A surface made largely of leucine, methionine, valine and alanine offers a binder few charges to pair with. Such side chains give little directional guidance, and any polar group buried among them loses its water without an easy replacement. That was the problem at this mostly helical site on an HPr family phosphocarrier protein from a Planctomycetaceae bacterium, where threonines and a histidine supply some polarity.

Target sequence: MGDDSSFNGDSVRRSVRLECANGLHLTPITALVKKASEFGADIRIRFDGKMANAKSAMDLMLLGATFGAELDVEVTGDDALPAMEAIASVLAEKRD

The starting design was an 86-residue helical minibinder that could not be placed on the target with confidence: SLNLERKEDEFAGRLGRAVKQYRKDAKELGEKEAKRRLKKKLLKLAKDIKKFLKKVKAAGEEKTETGKKIQFMLQVVEDNIKFASN

Co-folded model of the target and the binder:
Amino acid sequence: MGDDSSFNGDSVRRSVRLECANGLHLTPITALVKKASEFGADIRIRFDGKMANAKSAMDLMLLGATFGAELDVEVTGDDALPAMEAIASVLAEKRD
Amino acid sequence: SLNLERKEDEFAGRLGRAVKQYRKDAKELGEKEAKRRLKKKLLKLAKDIKKFLKKVKAAGEEKTETGKKIQFMLQVVEDNIKFASN
């Protein structure tokens, strides 16, 4: 008889390919943290068995993501859909 | 001239390489030794960034885009030192 209220669509999950030529270094990390901080959503990025809070530069650097890495992005919150689109856009932006 | 962009690239490169080496060391040598080595490198990096930021402040360039990036980088370095100290 359970009603799974978490099913009401607050969480989205998506695989996003990292297109930064030099990987997830400080420049794209700064952009990602700034963008992620615009949203109330909880934004988690997973790679290589590690998880990062997208609002934490330290977490993101510890991921060790390189060019072409497949990042598992999970966004939870009322603004999850626009947050996911914004985060995917930053991750997919090509950078030198 | 201070050449802020070149120094920002230099510091960012040192930070990135230190963190990359930490991940490798943690797998090969264990977390405790990896953190010890990371902390040593980051303490030197933080000292060099602080010294350069004094020059940036004296030149009135703290609020330039690149000056702000270097200040943010010092904060990130200090957070990683705290991580490596635990």

All structures and binding outcomes here were computed, and none was measured. Each trial made one edit to the template, meaning the best design up to that point, and was compared with it.

## Trial 1: E8Y

E8Y, in the binder's first helix, was predicted to improve binding. With Glu8 there had been no reliable pose, whereas Tyr8 rested against target Leu26 and hydrogen-bonded to target Thr27. Tyrosine probably suited this spot because its ring can cover a nonpolar side chain while its hydroxyl reaches a polar neighbour. The edit was carried into the template.

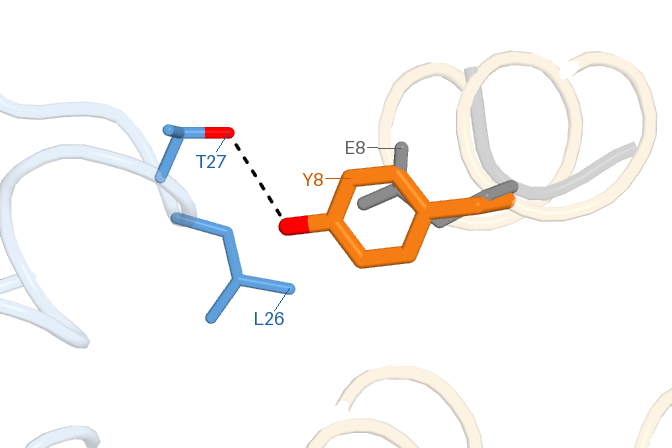
E8Y beside target Leu26 and Thr27, with the old side chain in gray, the new one in orange and target residues in blue. In every panel, a dashed line is a polar contact in that particular model; a bond that most other predictions lack is treated as absent in the text.

## Trial 2: R23S

Predicted affinity was far lower with R23S, also in the first helix. Arg23 had lain against Gly64 in a target loop, and with serine the binder lost its defined placement. Glycine leaves the backbone exposed for a long side chain to lie along, and serine was presumably too short to do so.

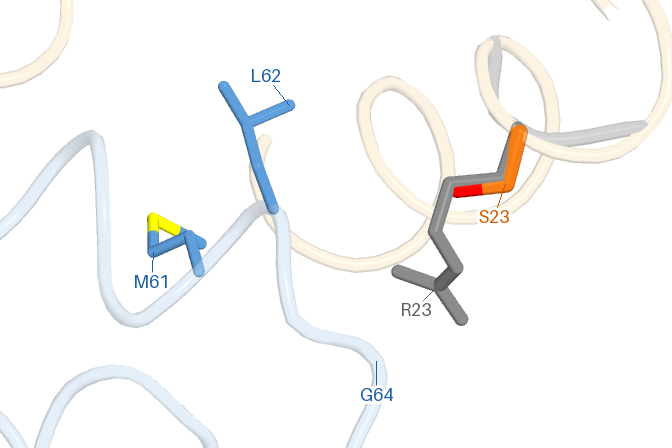
R23S laid onto the earlier design's pose, with target Met61, Leu62 and Gly64.

## Trial 3: A58E

A58E, in the binder's second helix, left predicted binding about the same. Neither Ala58 nor Glu58 made lasting contact with the target, so the added charge apparently had nothing there to attract or repel. The template kept alanine.

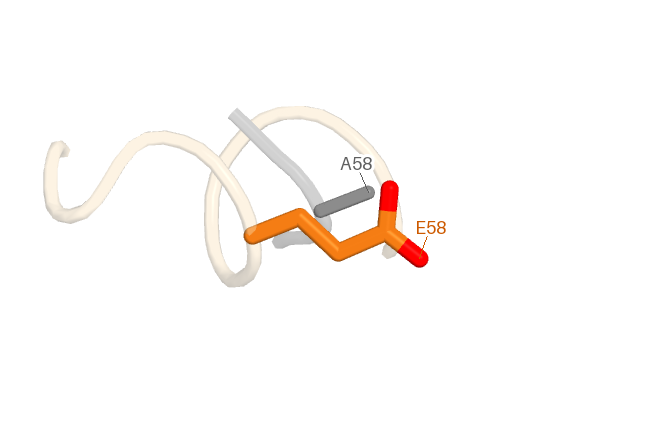
A58E, with no target residue near enough to be drawn.

## Trial 4: F83V

F83V, near the end of the third helix, came out far behind in the prediction. The ring of Phe83 had sat against target Met58 and Leu62, while the valine variant could not be positioned reliably. Valine is also nonpolar, but it is short and branches close to the backbone, so it probably could not span the gap to these residues.

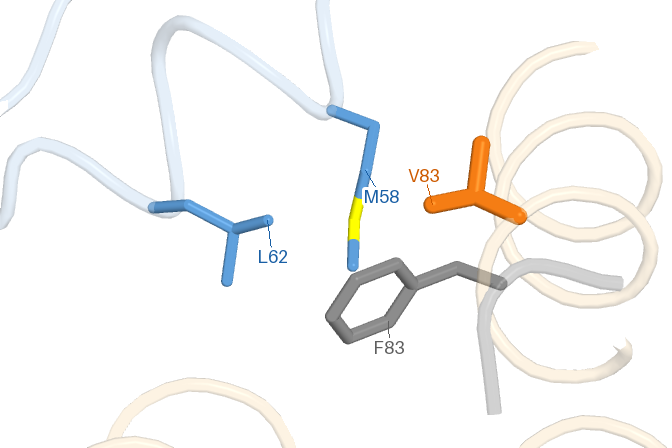
F83V with target Met58 and Leu62.

## Trial 5: F83Q

F83Q was predicted to impair binding severely. The contacts of Phe83 with target Met58 and Leu62 again gave way to an uncertain pose. Glutamine reaches further than valine, but its polar amide is a poor partner for methionine and leucine. Together, the two trials suggested that this template needed both reach and nonpolar character here.

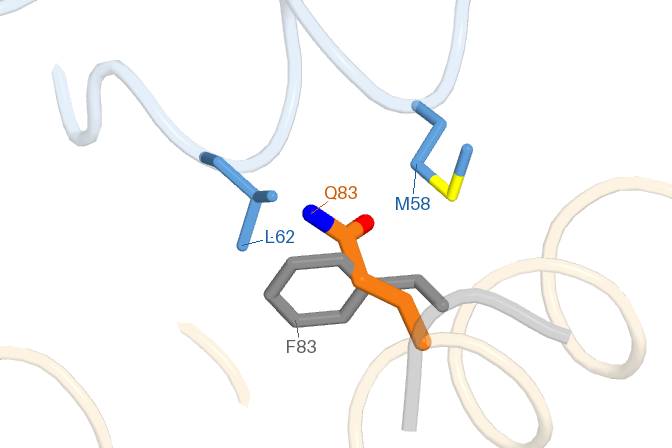
Target Met58 and Leu62 next to the F83Q edit.

## Trial 6: N80F

With N80F, in the third helix, predicted affinity was much higher. Asn80 had only grazed target Met58, whereas Phe80 settled against Met58, Met61 and Leu62 of the target. A small amide had been replaced by a broad nonpolar ring, around which flexible methionine side chains can adapt. Burying this cluster is the likely source of the gain, and Phe80 joined Tyr8 in the template.

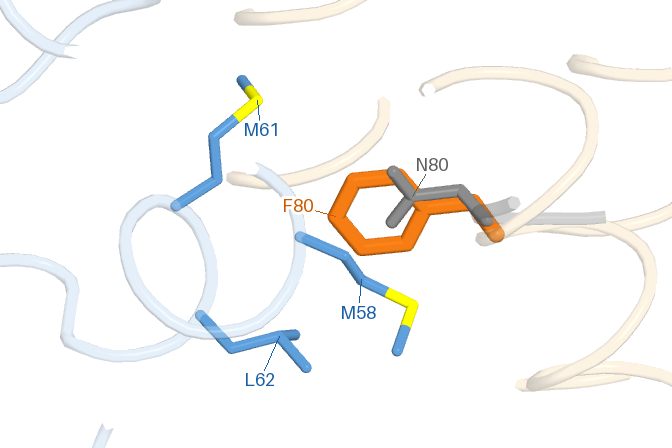
N80F among target Met58, Met61 and Leu62.

## Trial 7: D79E

The prediction for D79E was essentially level with the template. Asp79, next to the binder's new phenylalanine, only brushed target Met58, and Glu79 did the same. Lengthening the acidic side chain brought no closer contact, and the edit was not kept.

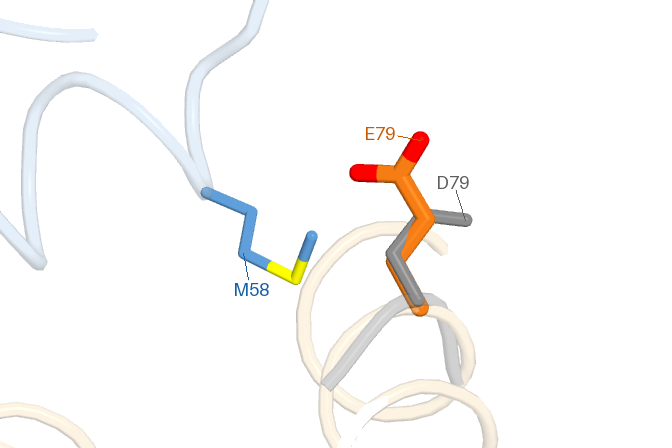
D79E near target Met58.

## Trial 8: R23Y

R23Y fell far behind the template in the prediction. Arg23 had been in contact with target Gly64, and the tyrosine variant had no dependable pose. Since serine had also fared poorly, size alone did not seem to be the requirement. A rigid, neutral ring may have been unable to reproduce arginine's flexible reach or its positive charge.

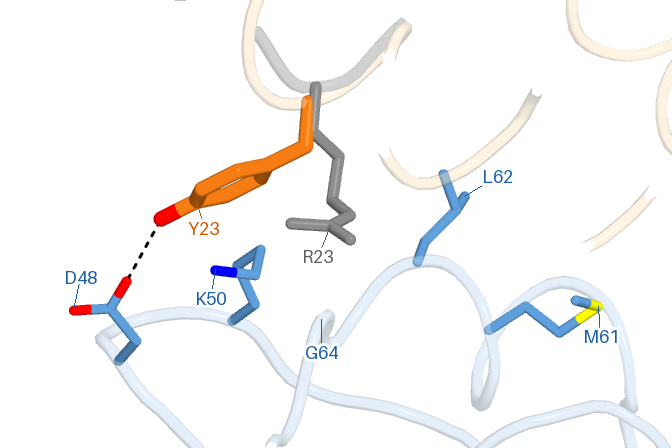
R23Y with target Asp48, Lys50, Met61, Leu62 and Gly64.

## Trial 9: D79Q

D79Q made no appreciable difference to predicted binding. Like the aspartate, Gln79 just skimmed target Met58. Neither extra length nor removal of the charge had mattered, which suggested a position at the margin of the interface. Asp79 stayed.

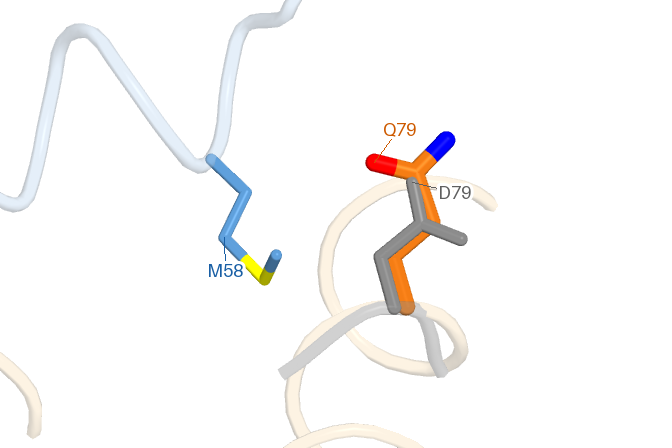
D79Q alongside target Met58.

## Trial 10: R23S

R23S, tried again on the template that now held Phe80, was predicted to impair binding, plainly but less severely than before. Where Arg23 had met target Gly64, Ser23 made no persistent contact. This time the binder still had a pose, perhaps because Phe80 helped hold it in place. The arginine was retained.

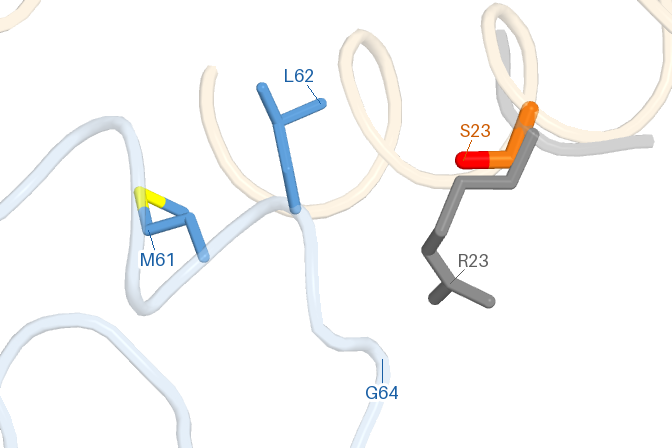
R23S with target Met61, Leu62 and Gly64.

## Trial 11: R23K

Predicted affinity held roughly steady with R23K. Lys23 traded arginine's close contact with target Gly64 for glancing ones with target Met61, Leu62 and Gly64. Lysine shares the length, flexibility and positive charge that set arginine apart from serine and tyrosine. Some combination of these probably mattered, although the contacts did not show a role for the charge itself. The template was unchanged.

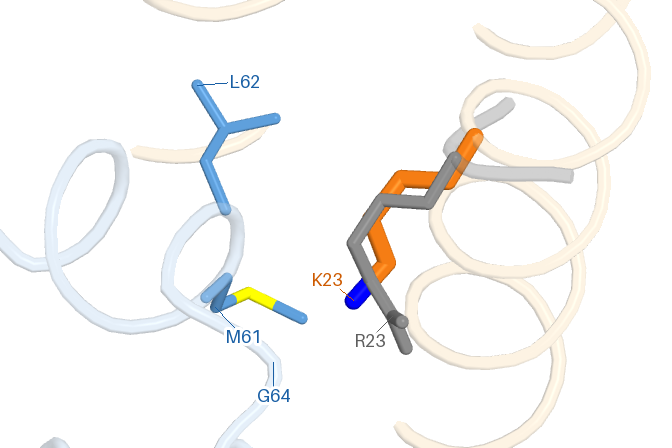
R23K facing target Met61, Leu62 and Gly64.

## Trial 12: Y22F

Y22F, in the first helix, came out about even in the prediction. Both Tyr22 and Phe22 leaned on target Leu62. The ring therefore appeared to provide the contact, with the hydroxyl adding little, and tyrosine was left in place.

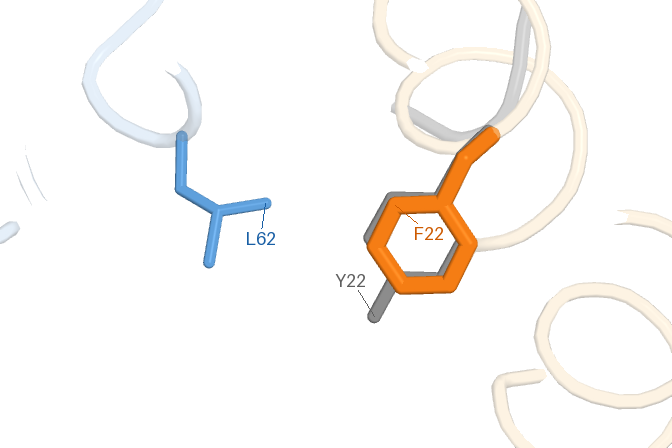
Y22F against target Leu62.

## Trial 13: F83W

F83W was predicted to bind about as well as the template. In this template Phe83 lay against target Met58, and Trp83 extended to target Leu62 as well. The larger ring system was accommodated, in keeping with a need for nonpolar reach, but the contacts did not explain why the wider coverage brought no gain. The edit was not carried forward.

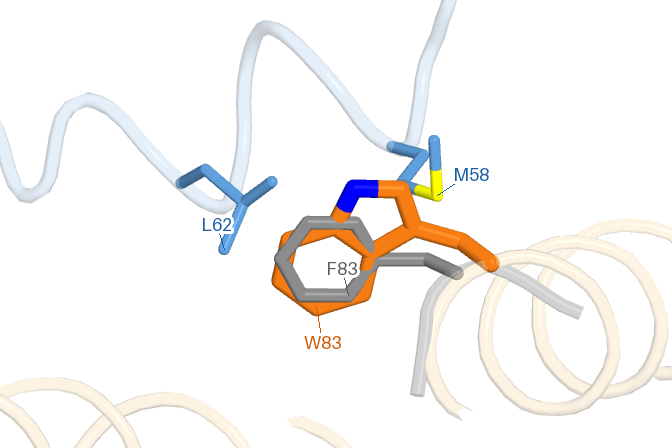
F83W beside target Met58 and Leu62.

## Trial 14: A12F

Predicted affinity dropped sharply with A12F, in the first helix. Ala12 had been in only faint contact with target Leu26, while Phe12 pressed against target His25 and Leu26. Further along the same helix, however, the binder's Arg23 lost its contact with target Gly64. The bulky ring may have acted as a wedge that shifted the helix, so that a local gain in contact cost the fit elsewhere. Ala12 remained.

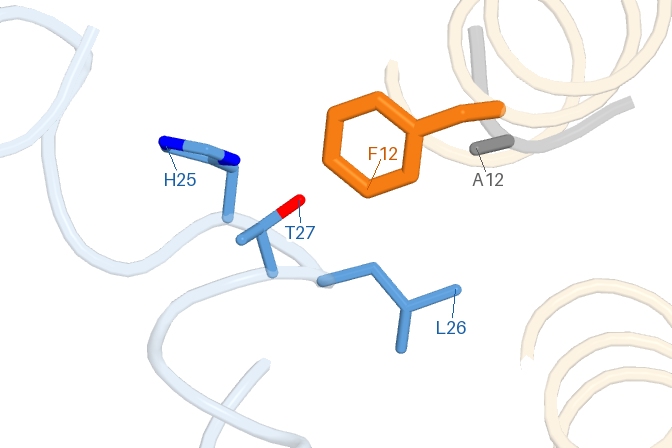
A12F with target His25, Leu26 and Thr27.

## Trial 15: F80Y

F80Y was predicted to impair binding greatly. Phe80 had nestled among target Met58, Met61 and Leu62, but with tyrosine no trustworthy pose emerged. The only chemical difference is a hydroxyl, which probably either crowded this cluster or was buried without a hydrogen-bond partner. That contrasted with binder position 22, where the same difference had hardly registered.

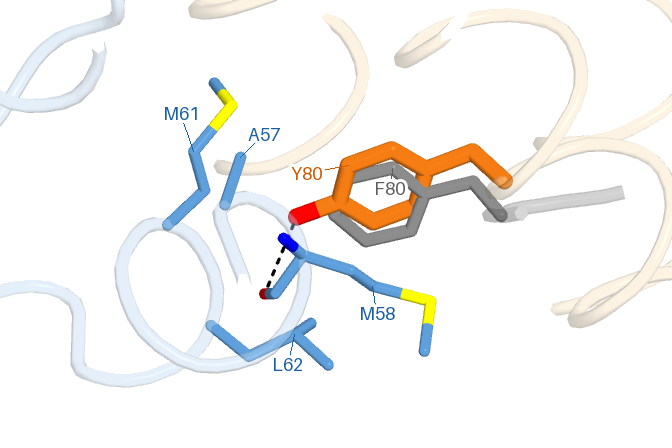
F80Y with target Ala57, Met58, Met61 and Leu62.

## Trial 16: G16D

G16D, in the first helix, came out ahead in the prediction. Gly16 had scarcely met target Met61, whereas Asp16 lay against target His25 and hydrogen-bonded to the backbone of target Leu26. New contacts also formed between binder Leu15 and target Leu26, and between binder Phe72 and target Val33.

A short carboxylate is well suited to accepting a hydrogen bond from an exposed backbone NH, such as those at the start of a helix. That bond may have fixed the binder's position and helped its nonpolar residues settle. Asp16 entered the template.

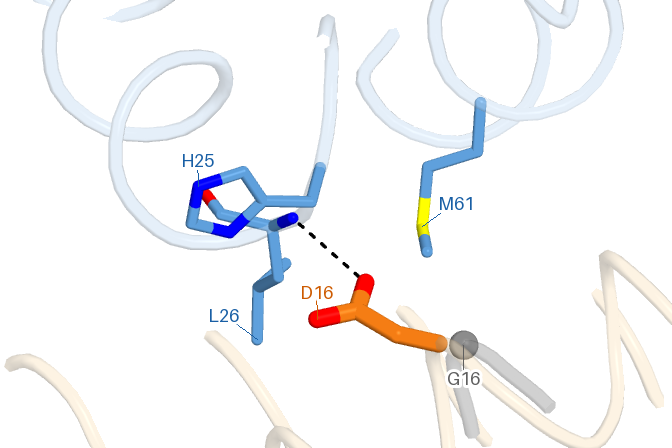
G16D with target His25, Leu26 and Met61.

## Trial 17: F83L

F83L left predicted affinity practically unchanged. Phe83 now contacted both Met58 and Leu62 on the target, and Leu83 kept only Met58. Leucine is longer than valine and less polar than glutamine, so nonpolar reach may have been enough without an aromatic ring. Those two edits, however, were made before Phe80 and Asp16 were present, and the later template may simply have been more forgiving. Phe83 was kept.

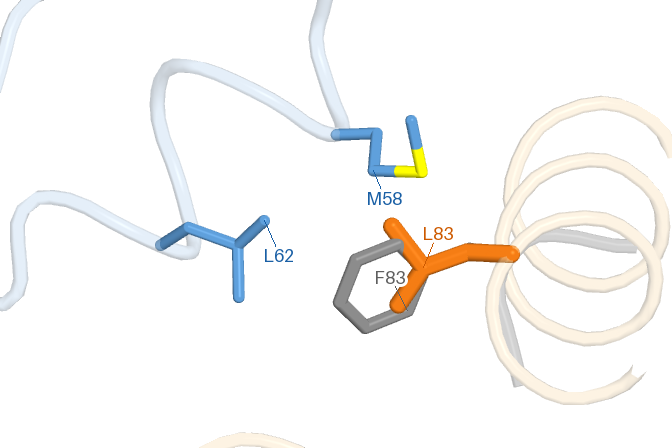
F83L near target Met58 and Leu62.

## The final design

The best design overall combined E8Y, N80F and G16D. It came out far ahead of the starting design in the prediction, and its interface was modelled with confidence.

Final sequence: SLNLERKYDEFAGRLDRAVKQYRKDAKELGEKEAKRRLKKKLLKLAKDIKKFLKKVKAAGEEKTETGKKIQFMLQVVEDFIKFASN

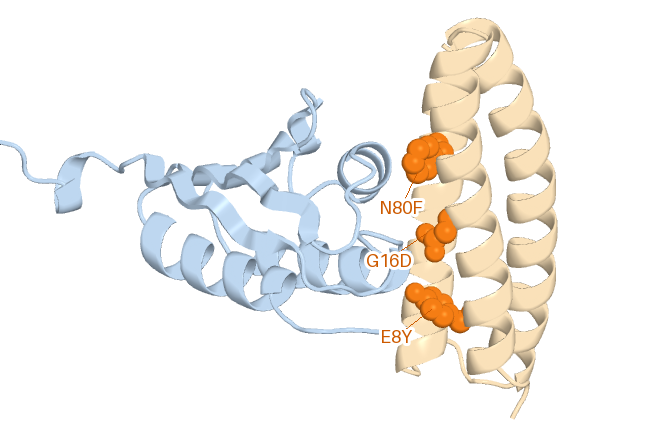
The whole final complex, with the target in pale blue, the binder in pale orange and the side chains that differ from the start as orange spheres.

## What the target wants

The predictions favored nonpolar cover for the target's Met58, Met61 and Leu62. Phenylalanine at binder position 80 met all of them and was preferred to both asparagine and tyrosine. Beside it, position 83 suited a large nonpolar residue (Phe, or Trp or Leu on later templates), and position 22 accepted either Tyr or Phe against target Leu62.

Around the target's His25, Leu26 and Thr27, the predictions favored well-placed hydrogen bonds, from tyrosine at binder position 8 and aspartate at 16, with position 12 kept small. Near target Gly64, they favored a long, flexible, basic residue at binder position 23, either Arg or Lys.

The rest of the modelled interface was nonpolar on the binder's side and was never edited. Binder Leu15 met target Leu26 and Met61, Val19 met target Met61, and Met73 met target Leu26. Binder Phe72 covered target Thr30, Val33 and Ala57, and binder Val76 also reached that alanine.

The predictions argued against a hydroxyl on the ring at binder position 80, Val or Gln at 83, Ser or Tyr at 23, and a bulky ring at 12. The edits tried at binder positions 58 and 79, away from the interface or at its edge, offered no predicted benefit.